Side-chain swaps in a minibinder against a DUF7673 family protein

The target is a DUF7673 family protein from Roseateles sp.

Target sequence: MSKKPSAACVLQPHEPMLVQQAEWACRAKDATALAGPAYERLLSLVETGRDSGQLGGVAAFVAATVGLHHFDIYDLRALDVEHSDDVLVCLDAIRWGKCHIADLVPDGFARAYQAAVDWGYAAAV

Starting binder sequence: MAKIRGVKISFKTWKIVHLLLRKEFGIALYDEENKDLIQKVIQKLAEIENNGDEETLDKLLEKVQ

The predicted pose of the binder on its target:
Amino acid sequence: MSKKPSAACVLQPHEPMLVQQAEWACRAKDATALAGPAYERLLSLVETGRDSGQLGGVAAFVAATVGLHHFDIYDLRALDVEHSDDVLVCLDAIRWGKCHIADLVPDGFARAYQAAVDWGYAAAV
Amino acid sequence: MAKIRGVKISFKTWKIVHLLLRKEFGIALYDEENKDLIQKVIQKLAEIENNGDEETLDKLLEKVQ
């Protein structure tokens, strides 16, 4: 028996709903932890990179993360793997929504806003 | 500060506006068909910001994030 109130002495994470919630919370935490560095790399790329066809796609992604522009998902196929990997890392964190992705980097909103303006992705708003 | 549809708002308020539009209405900040709704949302959040009502802004952010 008492074993206790096995229910009372231990949180019962084996209840299906509670186990699922814990698993999703762990996935969200892990994804969010990876996204700051990924978003920083993408911001740095468009802030310092030369004008090229793929950087327009990265800048559109950045603008989309702050609601200023759409991002065409097929632009991922035009990015070098290193950059498209970083976009996928950011998307994973964005879907969980633990915090806004721009909050994961220093001055992220101001930098994303400026990048969108610099690349012409803020004109509609 | 960001200037969104002619209205100056903080980056915090901007974050709330675009997330609120997506989550509650399913529309983008740059949507052309729903300009009147977007403008009303921006103006309301700007009023809350201008009144210094940080508690309401924080509650809205929790709701839409």

Every structure and every change in binding described here comes from computation, not from measurement.

The first variant makes the swap Y30I in a binder loop, where Tyr30 lies against the target loop of Gly67, Leu68, His69 and His70. Once Y30I is made, the binder is predicted to grip far more loosely than the starting design, which remains the parent sequence, the best design so far. No reliable bound structure emerges. A short, branched side chain probably cannot cover this loop as the flat ring does.

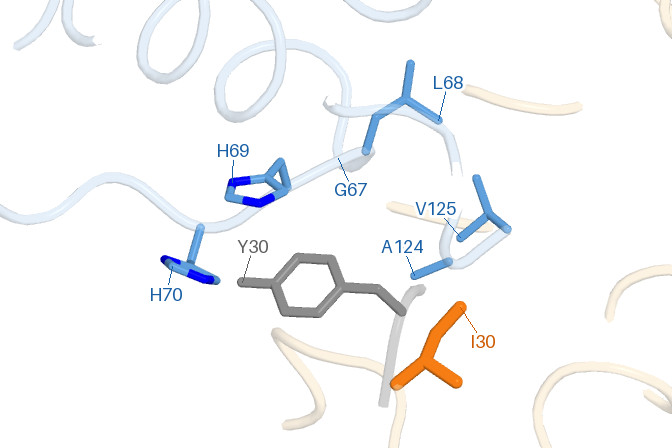
Y30I overlaid on the parent's pose near target Gly67 to His70, with the old side chain gray, the new one orange and target residues blue. In every panel, a dashed line is a polar contact in that particular model; some don't hold up in repeat predictions, and the text doesn't count them.

In K3M+Q65R, one swap replaces Lys3, a strand residue that grazes target Tyr113 and Val125, and the other replaces the terminal Gln65, which has no lasting target contact. The prediction flags a large affinity loss. The variant cannot be placed on the target with confidence, and the sparse original contacts do not explain why or single out either swap.

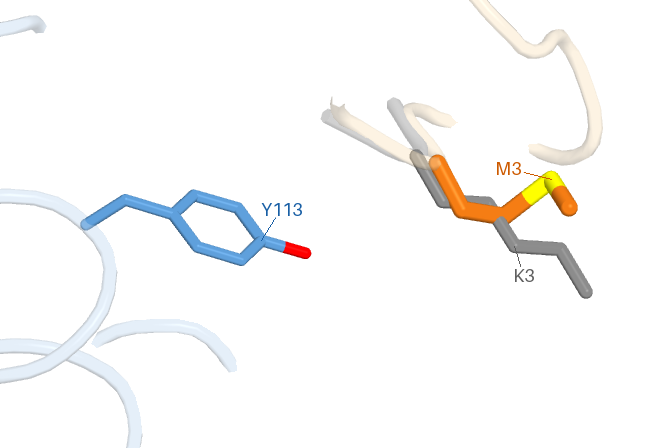
K3M overlaid on the parent's pose beside target Tyr113.

R5E reverses the charge of Arg5, a binder loop residue that brushes target Ala124 and Val125. The mutation is predicted to compromise affinity severely, and it yields no dependable complex. Val125 ends the target chain as modelled, so repulsion between glutamate and the terminal carboxylate is one possible cause.

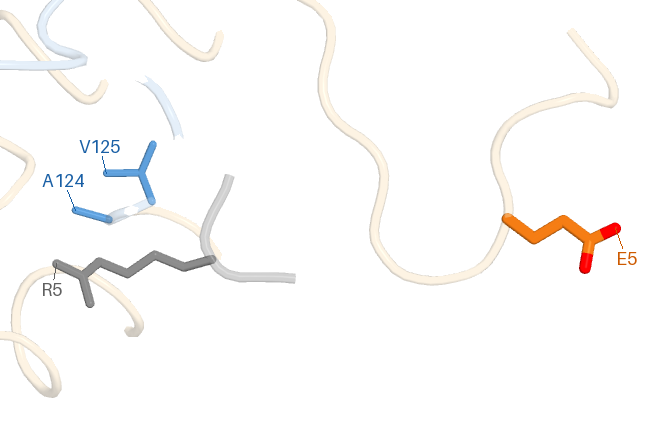
R5E overlaid on the parent's pose near target Ala124 and Val125.

Y30R puts arginine in place of the binder ring that covers target Gly67 to His70. With this swap, the binder is expected to hold the target far more loosely than the parent sequence does. No convincing binding mode is found. Arginine has ample reach, but its flexible, charged chain seems a poor substitute for an aromatic face.

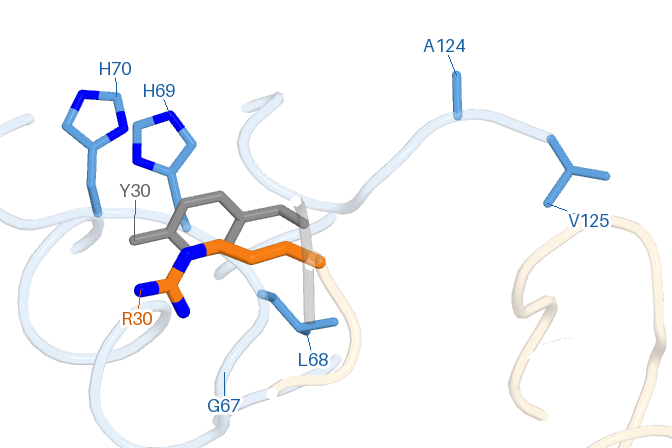
Y30R with target Gly67 to His70, Ala124 and Val125.

L19N+E32Y changes Leu19, which rests on target His100 from the binder's first helix, and Glu32, a loop residue with no regular target partner. The pair is flagged for a large predicted loss of affinity, and the bound arrangement becomes uncertain. Losing the leucine's nonpolar contact is a plausible cause, though the two swaps cannot be separated.

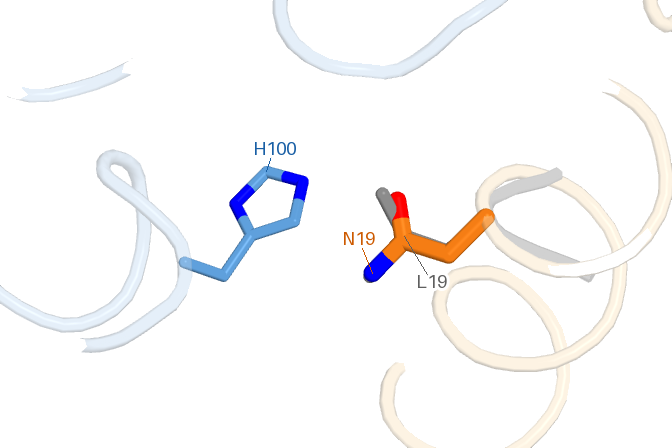
L19N overlaid on the parent's pose beside target His100.

A28P+Q65M alters two binder loop residues, Ala28 and Gln65, neither in steady contact with the target. The double mutation boosts predicted affinity and becomes the parent sequence. Met65 settles against target Cys99 and His100, and the binder's Arg5 gains a backbone-to-backbone hydrogen bond with target Val125. Pro28 makes no lasting contact but may stiffen its loop. Either the new packing or that stiffening could account for the gain.

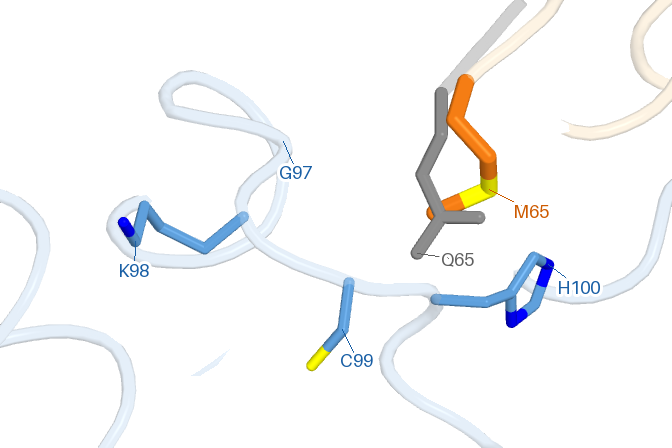
Q65M with target Gly97, Lys98, Cys99 and His100.

A2I enlarges Ala2, a binder strand residue that sits against Tyr113 on a target helix. Once A2I is made, the binder is predicted to grip more tightly, so the swap is carried forward. Ile2 meets the same tyrosine and probably covers more of its ring. Elsewhere, binder Met65 reaches target Gly97, while Lys3 loses a backbone hydrogen bond to target Tyr113, and binder Phe11 and Leu19 draw away from target Tyr113 and His100, respectively.

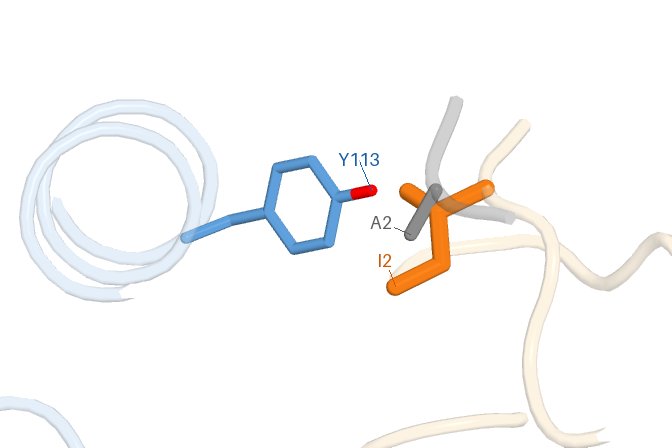
A2I beside target Tyr113.

K15Y replaces Lys15 of the binder helix, which forms a salt bridge with target Asp103 and lies along His100 and Phe109. The computation flags a steep drop in affinity and gives no trustworthy complex. Lysine probably suits this site because it offers both a hydrocarbon stem for the rings and a positive tip for the aspartate. Tyrosine is bulkier and lacks the charge.

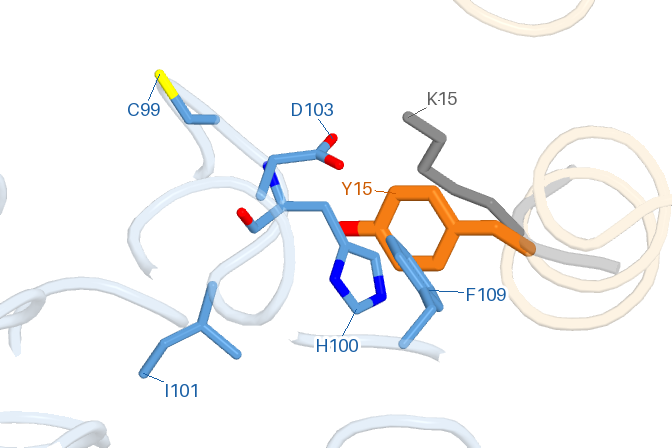
K15Y overlaid on the parent's pose near target His100, Asp103 and Phe109.

W14F trims Trp14, a binder helix residue that touches target Val66, Leu68, Phe109 and Tyr113 and hydrogen bonds to the Val66 backbone. The mutation is predicted to boost affinity, and it joins the parent sequence. Phe14 keeps the packing with Val66, Leu68 and Phe109 but gives up Tyr113 and the hydrogen bond. Binder His18 gains hydrogen bonds to the target backbone at Thr65 and Val66, and binder Phe11 trades target Phe109 for Tyr113, while some other nearby packing is lost. The smaller ring may let the helix seat itself better.

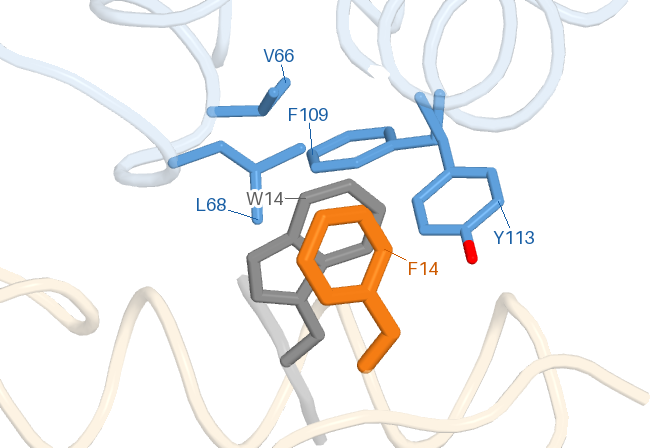
W14F among target Val66, Leu68, Phe109 and Tyr113.

L29N changes Leu29, a binder loop residue whose backbone hydrogen bonds to that of target Gly67. With asparagine here, the modelled grip is far looser than that of the parent sequence. The backbone bond survives and binder Tyr30 gains packing on Gly67, but binder Ile4 and Arg5 lose their hold on target Val125. A nonpolar side chain at position 29 may help organize the binder around the target's tail.

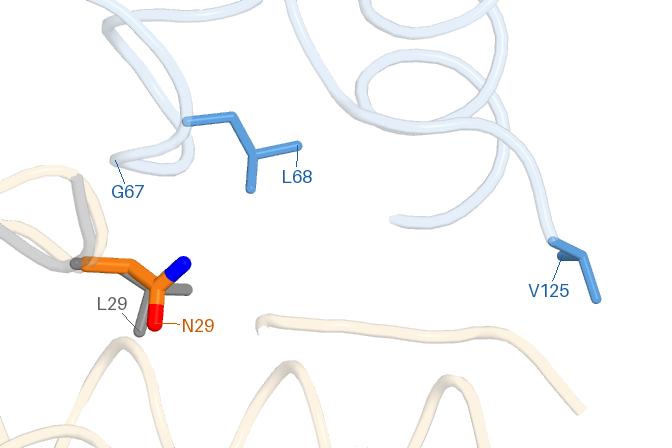
L29N with target Gly67, Leu68 and Val125.

Y30K replaces binder Tyr30, which now shares a backbone hydrogen bond with target Gly67 and leans on Leu68, His69 and His70. The swap is flagged for a large predicted affinity loss, with no well-defined complex. Lysine fares as isoleucine and arginine do, which suggests that neither nonpolar bulk nor length can stand in for the ring.

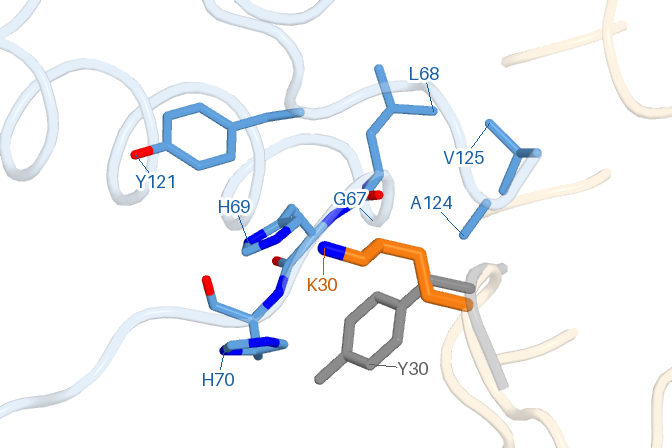
Y30K overlaid on the parent's pose near target Gly67 to His70, Tyr121 and Val125.

R22M+M65Q changes Arg22, a binder helix residue without a steady target contact, and restores glutamine in place of Met65, which by now only skims target Asp103. Together the swaps boost computed affinity, and both are kept. Met22 finds no lasting partner, Gln65 skims the same aspartate, and binder Pro28 now presses on target Gly67. These small shifts do not clearly explain the gain, but methionine at position 65 appears dispensable in this background.

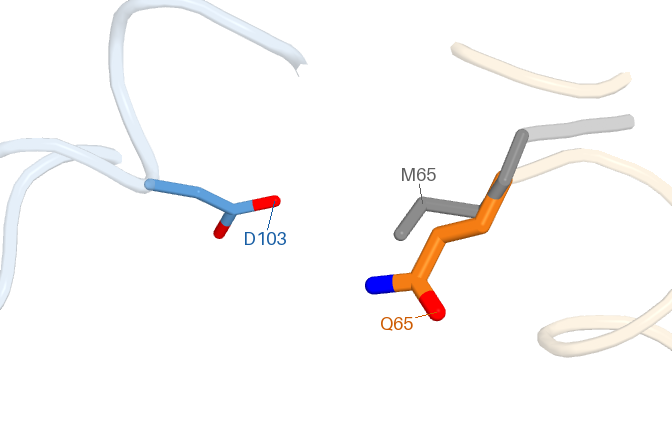
M65Q beside target Asp103.

I2M exchanges the binder's branched Ile2, which rests on target Tyr113, for an unbranched side chain. Once I2M is made, the binder is expected to grip about as tightly as the parent sequence, which keeps Ile2. Met2 lies on the same ring, and the backbone of binder Lys3 regains its hydrogen bond to that tyrosine. Either medium-sized nonpolar residue seems to cover the site adequately.

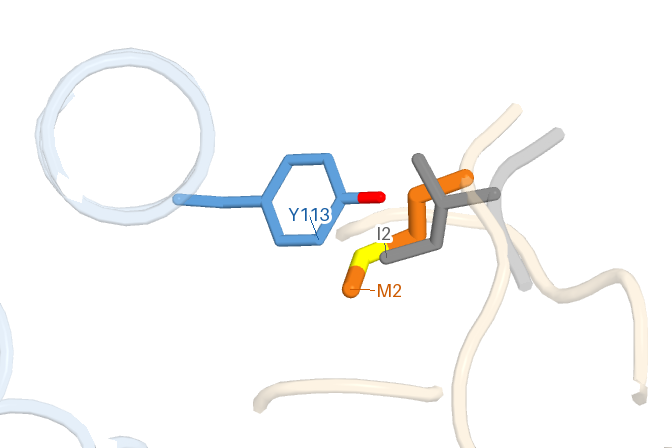
I2M beside target Tyr113.

I2W puts tryptophan at the same contact between binder Ile2 and target Tyr113. The prediction flags a large loss of affinity and leaves the binder's placement unresolved. Taken with alanine, isoleucine and methionine, this suggests a size optimum that the broad, rigid indole overshoots.

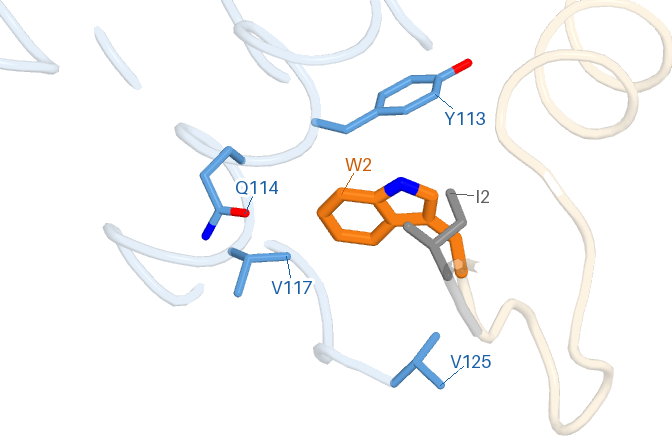
I2W with target Tyr113, Gln114, Val117 and Val125.

F11S+Y30N substitutes small polar residues for binder Phe11, which contacts target Ala110 and Tyr113, and binder Tyr30, which lines the target loop from Gly67 to His70. The double mutation is predicted to compromise affinity heavily, and no credible complex results. Earlier swaps make position 30 a likely contributor, so the separate cost of losing Phe11 is unknown.

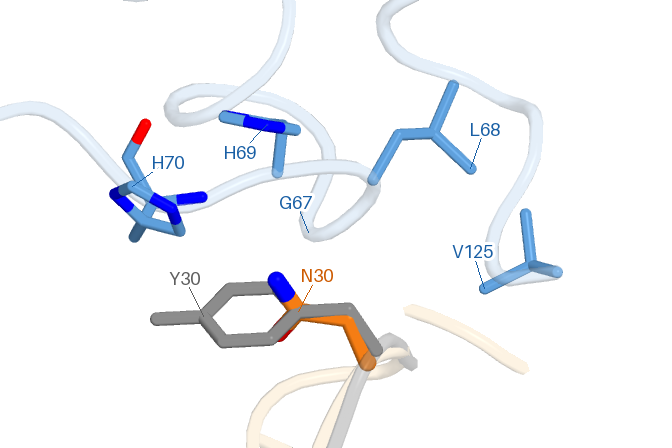
Y30N overlaid on the parent's pose near target Gly67 to His70 and Val125.

H18I replaces His18 of the binder helix, which nestles among target Val66, His100 and Phe109 and hydrogen bonds to His100 and the Val66 backbone. With this swap, the predicted grip is far looser. Ile18 still touches Val66 and Phe109 but makes neither hydrogen bond. Nearby packing rearranges, with binder Met22 reaching target Val66 as Phe14 leaves it, and binder Ile4 losing target Val125. New nonpolar contacts apparently cannot make up for the histidine's polar ones.

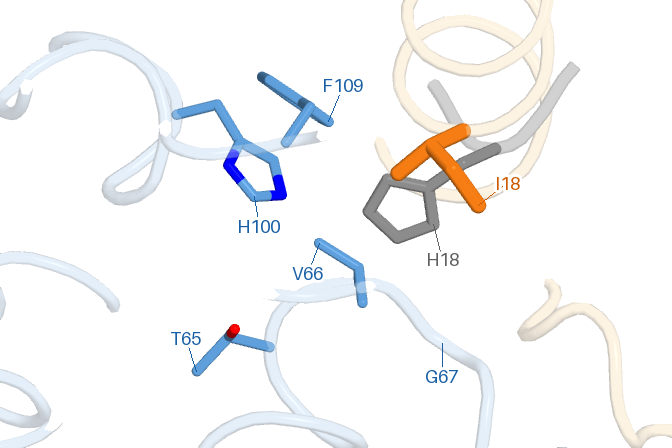
H18I among target Thr65, Val66, Gly67, His100 and Phe109.

F14Y+H18S adds a hydroxyl to binder Phe14, which contacts target Val66, Leu68 and Phe109, and shortens binder His18, the link between target Val66 and His100. The pair is flagged for a large computed affinity loss. Tyr14 hydrogen bonds to the Val66 backbone and lies against Leu68, Phe109 and Tyr113, while Ser18 only grazes Val66 and Gly67. Serine is probably too short to replace histidine, in keeping with the importance of that residue in H18I, although the tyrosine may also contribute.

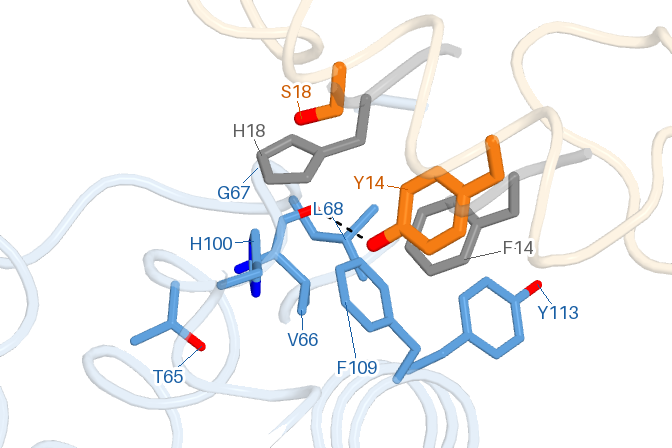
F14Y+H18S with target Val66, Gly67, Leu68, His100, Phe109 and Tyr113.

L29M places methionine at binder Leu29, whose backbone pairs with target Gly67. The mutation is predicted to leave affinity about the same, and the parent sequence keeps leucine. Met29 preserves the backbone bond and reaches target Val125, while binder Pro28 slips off Gly67. Set beside L29N, this suggests that nonpolar character matters more here than exact shape.

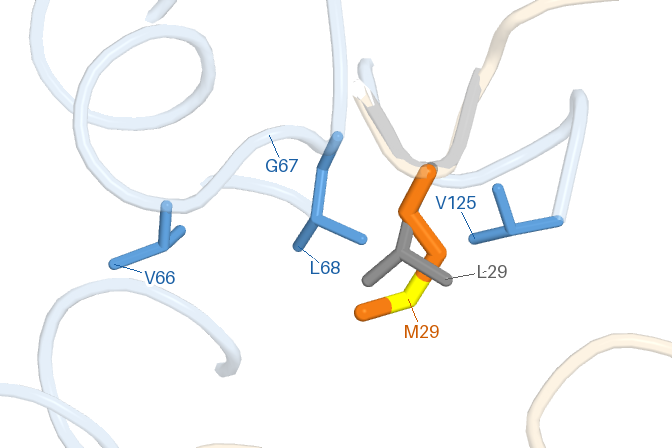
L29M with target Val66, Gly67, Leu68 and Val125.

L19V shortens binder Leu19, which in the current parent sequence again rests on target His100. Once L19V is made, the binder is predicted to grip more loosely, and the swap is dropped. Val19 scarcely reaches the histidine. The lost contact is a likely cause, and valine's lower preference for helices may add to it.

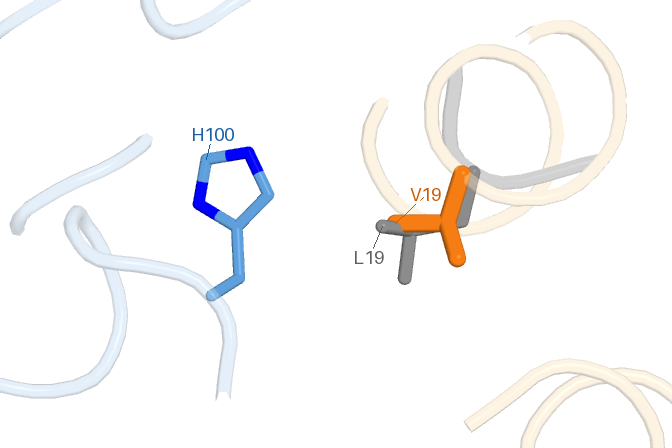
L19V beside target His100.

The best design overall is the parent sequence established by R22M+M65Q. It differs from the start by A2I+W14F+R22M+A28P, since position 65 has returned to glutamine. It is predicted to bind far better than the starting design, with a confidently modelled interface.

Final binder sequence: MIKIRGVKISFKTFKIVHLLLMKEFGIPLYDEENKDLIQKVIQKLAEIENNGDEETLDKLLEKVQ

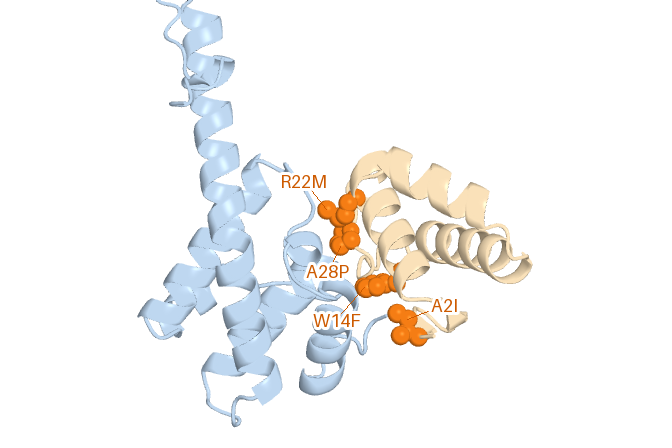
The whole final complex, with the target pale blue, the binder pale orange and the side chains that differ from the start as orange spheres.

For this target, the predictions favor a binder helix that combines nonpolar packing with specific polar contacts. Phenylalanine is preferred to tryptophan at position 14, against target Val66, Leu68 and Phe109, while binder Phe11, never changed alone, covers target Ala110 and Tyr113. Binder Lys15 supplies a positive charge for target Asp103, binder His18 hydrogen bonds to target Val66 and His100, and position 19 does best with leucine's reach toward that same histidine.

Outside the helix, the favored binder has a medium-sized nonpolar residue at position 2 for target Tyr113, with Ile4 and Arg5 holding target Val125. Its loop pairs with the backbone of target Gly67, carries leucine or methionine at position 29, and lays Tyr30 across target Leu68 to His70. Binder Pro28 and Met22 belong to the best design, though neither is tested alone. The predictions argue against tryptophan at position 2, glutamate at 5, tyrosine at 15, loss of the histidine at 18, a shorter side chain at 19, asparagine at 29 and every nonaromatic replacement tried at 30.